# Redesigning a minibinder for a Cercospora heterokaryon incompatibility domain-containing protein

The target is a heterokaryon incompatibility domain-containing protein from Cercospora.

Target sequence: MLFQYAQLGSDAIRLIRFHARTTSNELHVTLEHQARYWEPDVRYFALSCQPAGQDVDRQGVILNGRTRMIDFNAWSALADAAKTSKENDRYWLNALCVNQQDKTEVMEQHRQLRQIYAGAEKVILRLHSHNDAQASGDLANKAQAYIDQAADGEALLQSKKLIVVLDEQERELDANDLKDVSRAIRESL

Starting binder: SLTEEQKDLITSILMNIYIAAPFGKVKRVDELEKAWNAEHPKLSDRARRHFDGFVARLKEEAKANA

Modelled complex:
Amino acid sequence: MLFQYAQLGSDAIRLIRFHARTTSNELHVTLEHQARYWEPDVRYFALSCQPAGQDVDRQGVILNGRTRMIDFNAWSALADAAKTSKENDRYWLNALCVNQQDKTEVMEQHRQLRQIYAGAEKVILRLHSHNDAQASGDLANKAQAYIDQAADGEALLQSKKLIVVLDEQERELDANDLKDVSRAIRESL
Amino acid sequence: SLTEEQKDLITSILMNIYIAAPFGKVKRVDELEKAWNAEHPKLSDRARRHFDGFVARLKEEAKANA
Repeated sequence: MLFQYAQLGSDAIRLIRFHARTTSNELHVTLEHQARYWEPDVRYFALSCQPAGQDVDRQGVILNGRTRMIDFNAWSALADAAKTSKENDRYWLNALCVNQQDKTEVMEQHRQLRQIYAGAEKVILRLHSHNDAQASGDLANKAQAYIDQAADGEALLQSKKLIVVLDEQERELDANDLKDVSRAIRESL
Repeated sequence: SLTEEQKDLITSILMNIYIAAPFGKVKRVDELEKAWNAEHPKLSDRARRHFDGFVARLKEEAKANA
């Protein structure tokens, strides 16, 4: 039976949880519909990552018993979450929680991104290594890549708790401090 | 003098340095500093001196955490 997304309300999100069959090599997740991030009993973590390159091999996740191929960086974020996930933990991941074949839904969910990250108990941001050997352009191209990553930056700064993962190291950063520093920088330019 | 796009770029560069420094990623900070140096001349003398100090402190933090 093919996996099908149920219709999503305009102010709702989908969440995933790991199935007990999940292993380090085979991720099994269940999709839950119609969560509302402003409700006090809705708890979830948000996973944020930069898309992998256009030609990077995609990886399979078993979503509600059916295989879905997702971006490698999204898969890696999900795999890391699986290592420490508990029975009642729920996750938001754009690649799985948003029907990417429904352009209207994609736009609507993107419009809510600030609220989605703000509603999460914590956001886990995976940054990528400087080992992008395909960046043969000048400094402007590297700066543009950093701007693209920071395009989600304002939404990420709405998070209650921000965990940043860089080159397999992770640190908790204070989202209020980051917000204050960003504002101070911009005001001083 | 600066456009909103220029402010966004500069803020992004400096925030990425700020985030990378606690991880001790000296090479990454050095690369980001090159992007900073390209934008540096567009700033007023006051802003330039202020952010040169900011970047210098973050470079030392990266070295200390390496």

Every structure and ranking here is a computer prediction, with nothing measured at the bench.

## 1. Positions 22 and 46

The first candidate has aspartate in place of Pro22 and proline in place of Arg46. Pro22, in the binder's first helix, makes a backbone hydrogen bond to target Arg171; Arg46, in its third, bonds to the backbone of target Ser188.

It ranks far better than the starting design and becomes the reference. Asp22 keeps the backbone bond and adds a salt bridge to Arg171, while Pro46 has no stable contact. The charge pair is the likeliest benefit, though the changes are not tested separately.

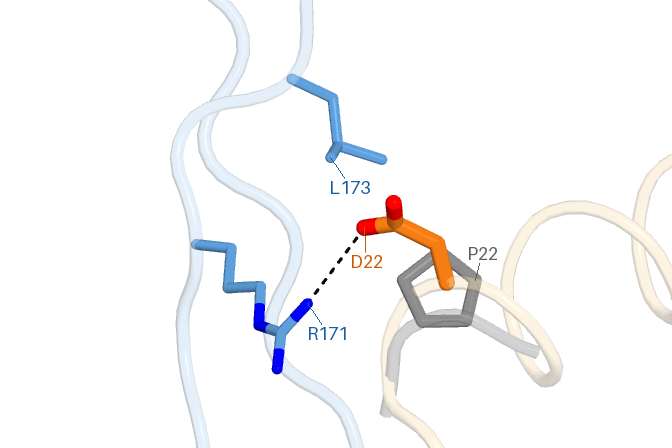
Aspartate in place of Pro22 near target Arg171 and Leu173, with the old side chain gray, the new one orange and target residues blue. The close-ups each come from a single predicted structure, whose polar contacts are dashed; only those that persist from model to model count as bonds in the text.

## 2. Positions 51 and 54

Tyrosines replace Phe51 and Phe54 in the third helix. Both rings rest on target Ile185, and Phe51 also meets target Ser188 and Leu189.

The ranking is far worse, and the model cannot place the binder with confidence. Perhaps the added hydroxyls suit this largely nonpolar patch poorly.

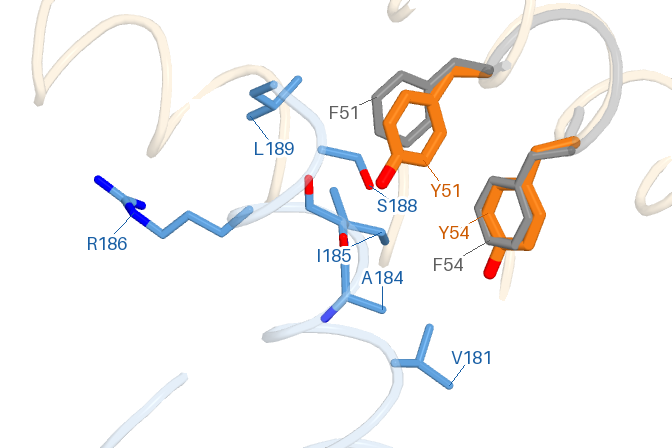
Tyrosines in place of Phe51 and Phe54, overlaid on the reference pose near target Ile185, Ser188 and Leu189.

## 3. Positions 25 and 43

Here we have aspartate in place of Lys25 and methionine in place of Leu43, both in loops. Lys25 lies against target Leu166, pairs with target Asp167 and hydrogen-bonds to target Gln169. Leu43 only grazes target Leu189.

This candidate ranks far worse. Met43 makes the same faint contact, but Asp25 keeps only the Leu166 packing and brings negative charge close to Asp167. Repulsion probably contributes.

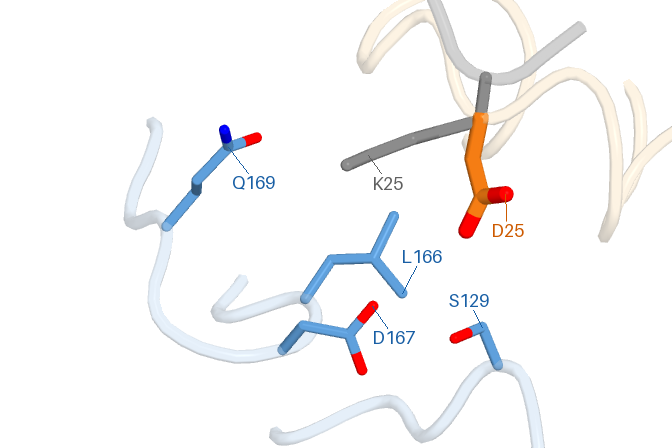
Aspartate in place of Lys25, with target Leu166, Asp167 and Gln169.

## 4. Positions 25 and 35

Aspartate again replaces Lys25, beside the target's Asp167 loop, now with glutamate in place of Ala35, which touches target Tyr146 from the second helix.

The result is a worse ranking. The binder shifts, neither acid holds a contact, and binder Phe23 leaves target Val164, Leu166 and Gln169. Asp25 is again suspect, though Glu35 may share the blame.

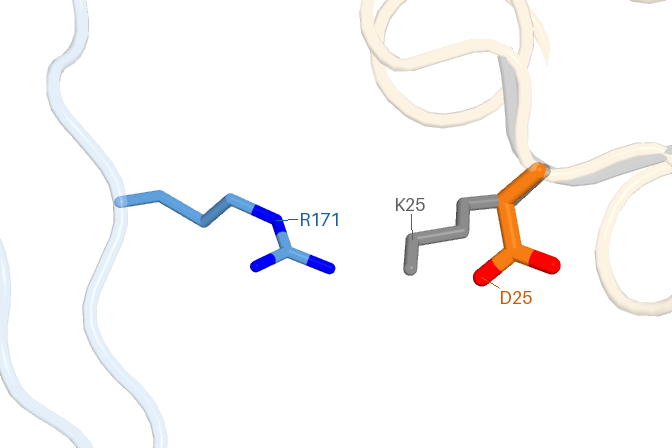
Aspartate in place of Lys25 near target Arg171, with the old binder overlaid on the new pose.

## 5. Positions 2 and 4

This candidate carries phenylalanine in place of Leu2 and aspartate in place of Glu4. Leu2 brushes target Leu189, while Glu4, early in the first helix, makes a salt bridge and a backbone hydrogen bond with target Arg186.

It ranks far worse than the reference. Phe2 settles against Leu189 and Asp4 retains the salt bridge, but the backbone bond goes. Either the shorter acid or the larger ring could disturb the local geometry.

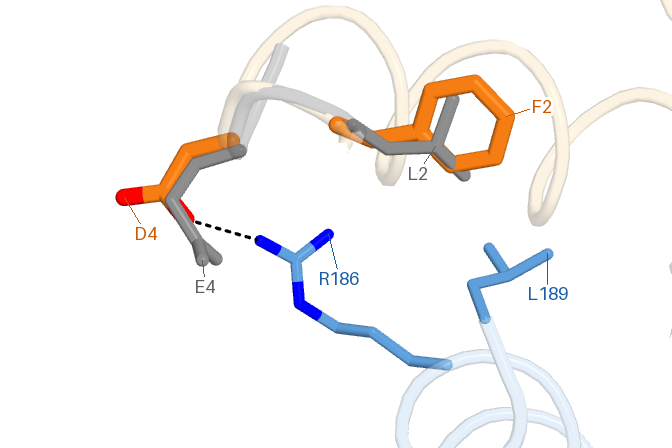
Phenylalanine in place of Leu2 and aspartate in place of Glu4 near target Arg186 and Leu189, with the old binder overlaid on the new pose.

## 6. Positions 12 and 22

Proline replaces Ser12, and glutamate replaces Asp22. Ser12, midway along the first helix, bonds to the backbone of target Tyr146 and touches target Ala150; Asp22 pairs with target Arg171.

The pair ranks far worse, with no reliable binding mode. Proline lacks serine's hydroxyl and tends to break helices, making it the likelier cause and leaving Glu22 hard to judge.

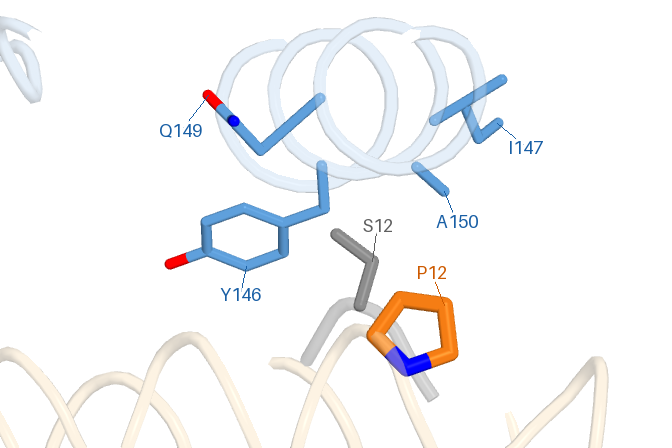
Proline in place of Ser12, overlaid on the reference pose near target Tyr146 and Ala150.

## 7. Positions 8 and 50

Glutamines replace Asp8, a first-helix salt-bridge partner of target Arg186, and His50, which skims target Ser188 from the third helix.

Against the reference, this ranks far worse. Gln50 gains a hydrogen bond to Ser188, but Gln8 hardly reaches Arg186. The binder moves, and its Glu4 loses the backbone bond to that arginine. A neutral amide seems a poor substitute for the charge.

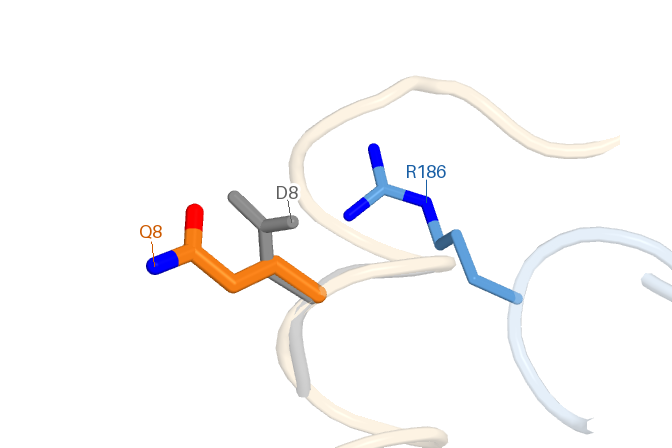
Glutamine in place of Asp8 near target Arg186, with the old binder overlaid on the new pose.

## 8. Positions 35 and 36

In the second helix, we have methionine in place of Ala35 and tyrosine in place of Trp36. Ala35 touches target Tyr146; Trp36 has no persistent target contact.

This candidate ranks better and takes over as the reference. Met35 spans target Lys142 and Tyr146, while Tyr36 stays off the interface. Elsewhere, binder Leu2 packs against target Leu189, and binder Glu5 against target Ile147. Methionine's longer nonpolar reach plausibly helps, although Tyr36 could contribute through the fold.

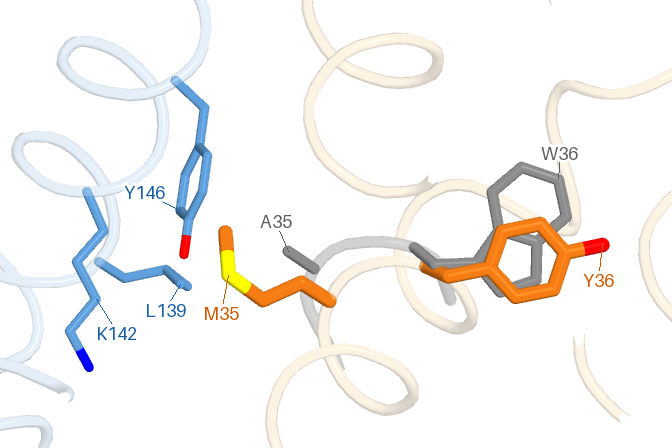
Methionine in place of Ala35 and tyrosine in place of Trp36, with target Leu139, Lys142 and Tyr146.

## 9. Positions 12 and 25

The changes are threonine in place of Ser12 and asparagine in place of Lys25. Ser12 contacts and hydrogen-bonds to target Tyr146. Lys25 now lies along target Leu166 and Asp167, bonding to target Gln169.

A far worse ranking follows. In a shifted pose, Thr12 has no lasting contact, Asn25 merely grazes target Asp138, and binder Leu9 leaves target Ala143 and Ile147. Threonine's branch may crowd its site, or asparagine may lack lysine's reach and charge.

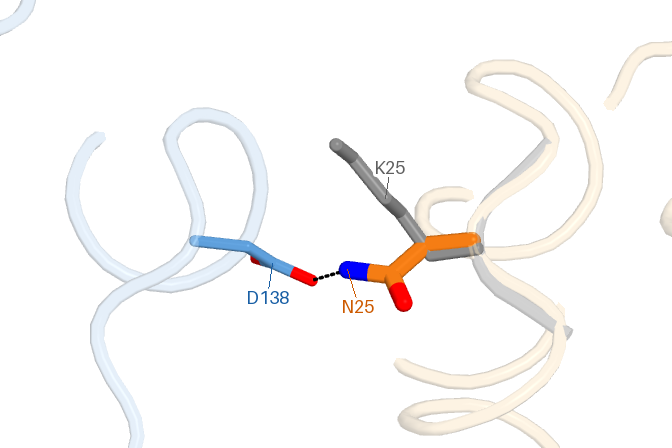
Asparagine in place of Lys25 near target Asp138, with the old binder overlaid on the new pose.

## 10. Positions 18 and 28

Isoleucine replaces Tyr18, and asparagine replaces Arg28. From the first helix, Tyr18 bonds to target Asp177 and covers target Leu178 and Val181. From the second, Arg28 bonds to the backbone of target His128 and leans on target Leu166.

The candidate ranks far worse and docks differently. Ile18 now meets target Ser48, Tyr117, Val123 and Leu162, with Asn28 against target His128, His130 and Asn131. The original side chains, each combining packing with a hydrogen bond, may help fix the orientation.

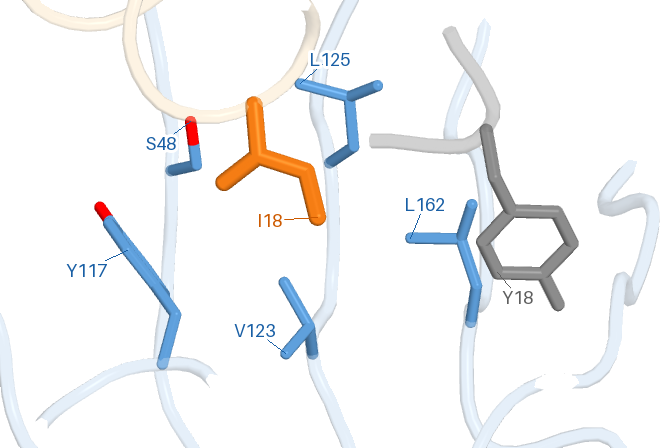
Isoleucine in place of Tyr18 near target Tyr117, Val123 and Leu162, with the old binder overlaid on the new pose.

## 11. Positions 4 and 23

Leucines replace Glu4, a partner of target Arg186, and Phe23, which ends the first helix and lies across the target's strand residues Val164, Leu166, Gln169 and Arg171.

This combination ranks far worse. The binder shifts, Leu4 makes no stable contact, and Leu23 retains only Arg171. Losing both a charge pair and a broad ring probably loosens the helix at each end.

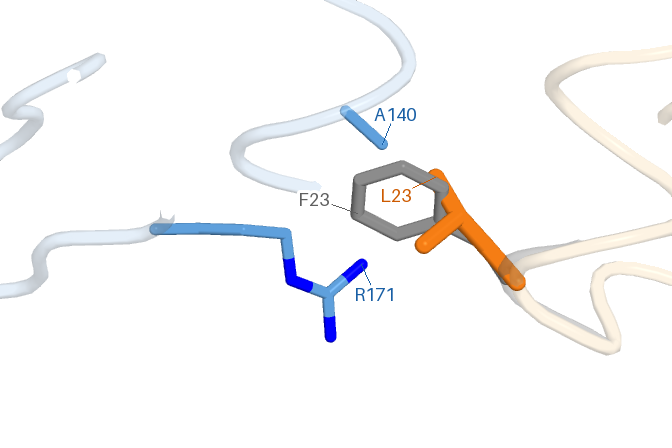
Leucine in place of Phe23 near target Ala140 and Arg171, with the old binder overlaid on the new pose.

## 12. Positions 4 and 54

Next is serine in place of Glu4, which pairs with target Arg186, and tyrosine in place of Phe54, which rests on target Ile185.

It ranks far worse. Ser4 hydrogen-bonds to Arg186 and Tyr54 still meets Ile185, but the pose moves and binder Leu9 leaves target Ala143 and Ile147. The missing salt bridge is a reasonable explanation, though Tyr54 also featured in candidate 2.

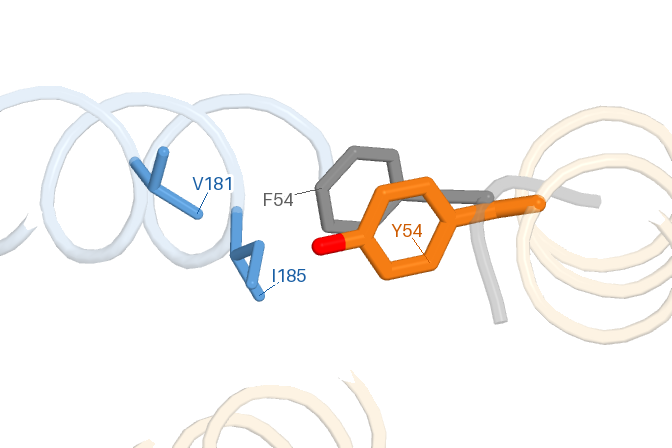
Tyrosine in place of Phe54, with target Val181 and Ile185.

## 13. Position 31

The only change is asparagine in place of Glu31, a second-helix residue with no consistent target contact in the reference.

The candidate ranks better, so it becomes the reference. Asn31 has no consistent contact either, and binder Lys25 stops packing against target Asp167. The contacts do not explain the gain.

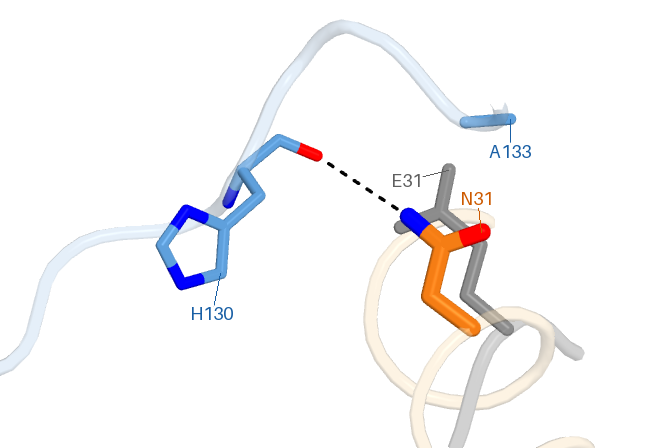
Asparagine in place of Glu31, with target His130 and Ala133.

## 14. Position 31

Now isoleucine replaces Asn31, which holds no contact with the target.

This ranks worse. Ile31 just brushes target Asp132 and Ala133, and binder Glu5 leaves target Ile147. A branched hydrophobic group may be poorly suited to this polar edge.

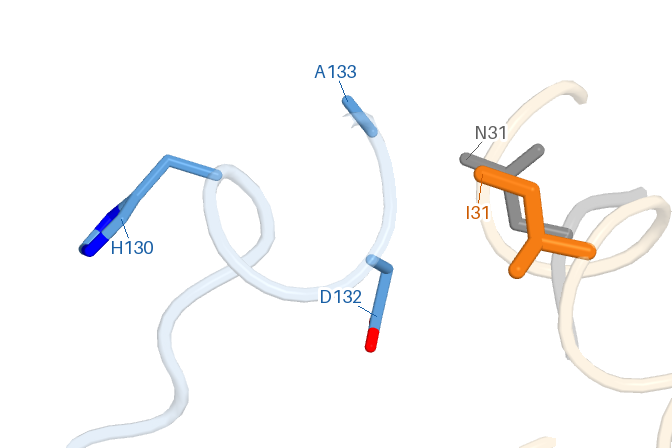
Isoleucine in place of Asn31, with target His130, Asp132 and Ala133.

## 15. Positions 23 and 28

We have leucine in place of Phe23, which covers the target strands around Leu166, and methionine in place of Arg28, which touches Leu166 and bonds to target His128.

The ranking comes out far worse, and the binder shifts. Leu23 contacts Leu166 and bonds to target Arg171 but loses target Val164 and Gln169; Met28 moves to target Ala140. Leucine may cover too little surface, and methionine cannot reproduce arginine's hydrogen bond.

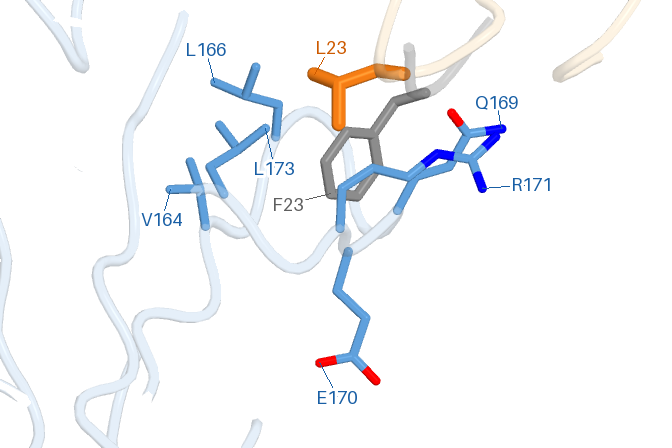
Leucine in place of Phe23, with target Val164, Leu166, Gln169 and Arg171.

## 16. Positions 10 and 27

Arginine replaces Ile10, which sits against target Leu189 from the first helix. Isoleucine replaces Lys27, a second-helix residue with no regular target contact.

This candidate ranks far worse and yields no trustworthy pose. A positive charge at a hydrophobic contact, near target Arg186, is the more obvious suspect.

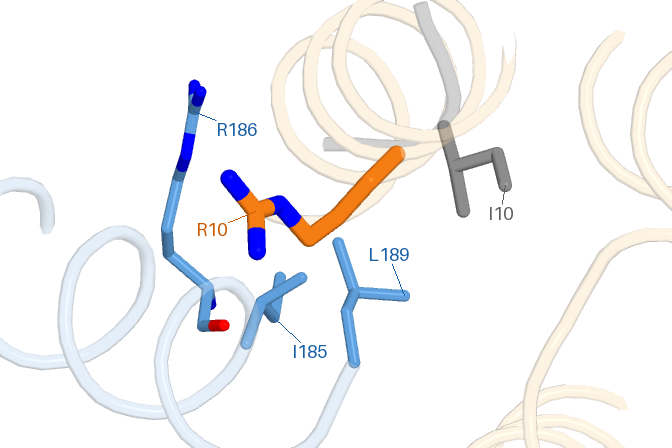
Arginine in place of Ile10, overlaid on the reference pose near target Ile185, Arg186 and Leu189.

## 17. Positions 2 and 19

The changes are phenylalanine in place of Leu2, which packs against target Leu189, and valine in place of Ile19, which meets target Leu173 from the first helix.

Together they rank worse. Both contacts survive and binder Thr11 gains one with target Arg186, but binder Glu4 loses its backbone bond to that arginine. The same loss in candidate 5 suggests Phe2 is involved, though valine's smaller size may also matter.

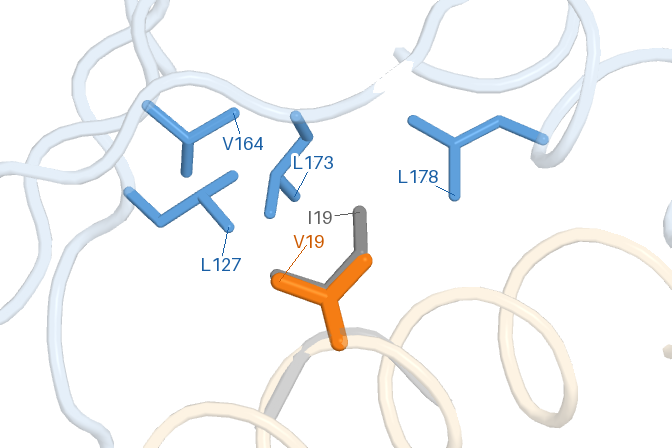
Valine in place of Ile19, with target Leu127, Val164, Leu173 and Leu178.

## The resulting design

Candidate 13 is the best overall, carrying Asp22, Asn31, Met35, Tyr36 and Pro46. It ranks far better than the starting design, with a confidently predicted interface.

Final sequence: SLTEEQKDLITSILMNIYIAADFGKVKRVDNLEKMYNAEHPKLSDPARRHFDGFVARLKEEAKANA

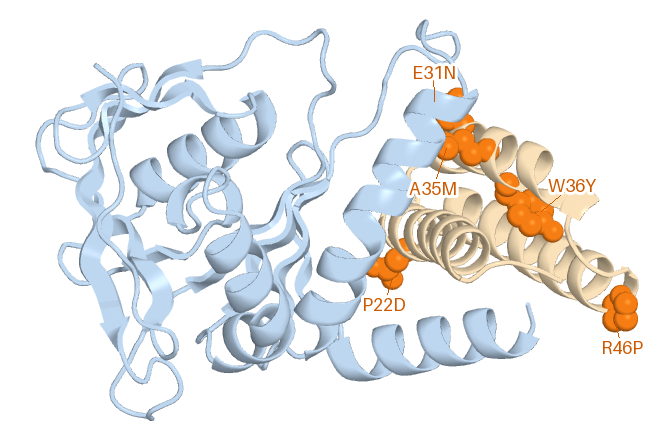
The final complex, with the target pale blue, the binder pale orange and side chains that differ from the start as orange spheres.

## What this target wants

The predictions favor a long first helix with acids facing the target's arginines: binder Glu4 and Asp8 at Arg186, and Asp22 at Arg171. They also favor hydrophobic cover, with binder Ile10, Leu14, Met15, Phe51 and Phe54 along the target surface from Leu178 to Leu189, and Ile19 and Phe23 around target Leu173 and the neighboring strands.

Near target Tyr146, the preferred binder has a small hydrogen-bonding Ser12, flanked by nonpolar Leu9, Leu32 and Met35. Binder Tyr18 and Arg28 supply hydrogen bonds to target Asp177 and His128, and Lys25 stays beside target Leu166. At binder position 31, asparagine outranks both glutamate and isoleucine.

The models argue against an acid facing target Asp167, neutral replacements for the acids at target Arg186, and, in the binder, proline at 12, arginine at 10, leucine at 23, tyrosine at 54 or phenylalanine at 2. These warnings come from paired changes, so each is tentative for the individual residue.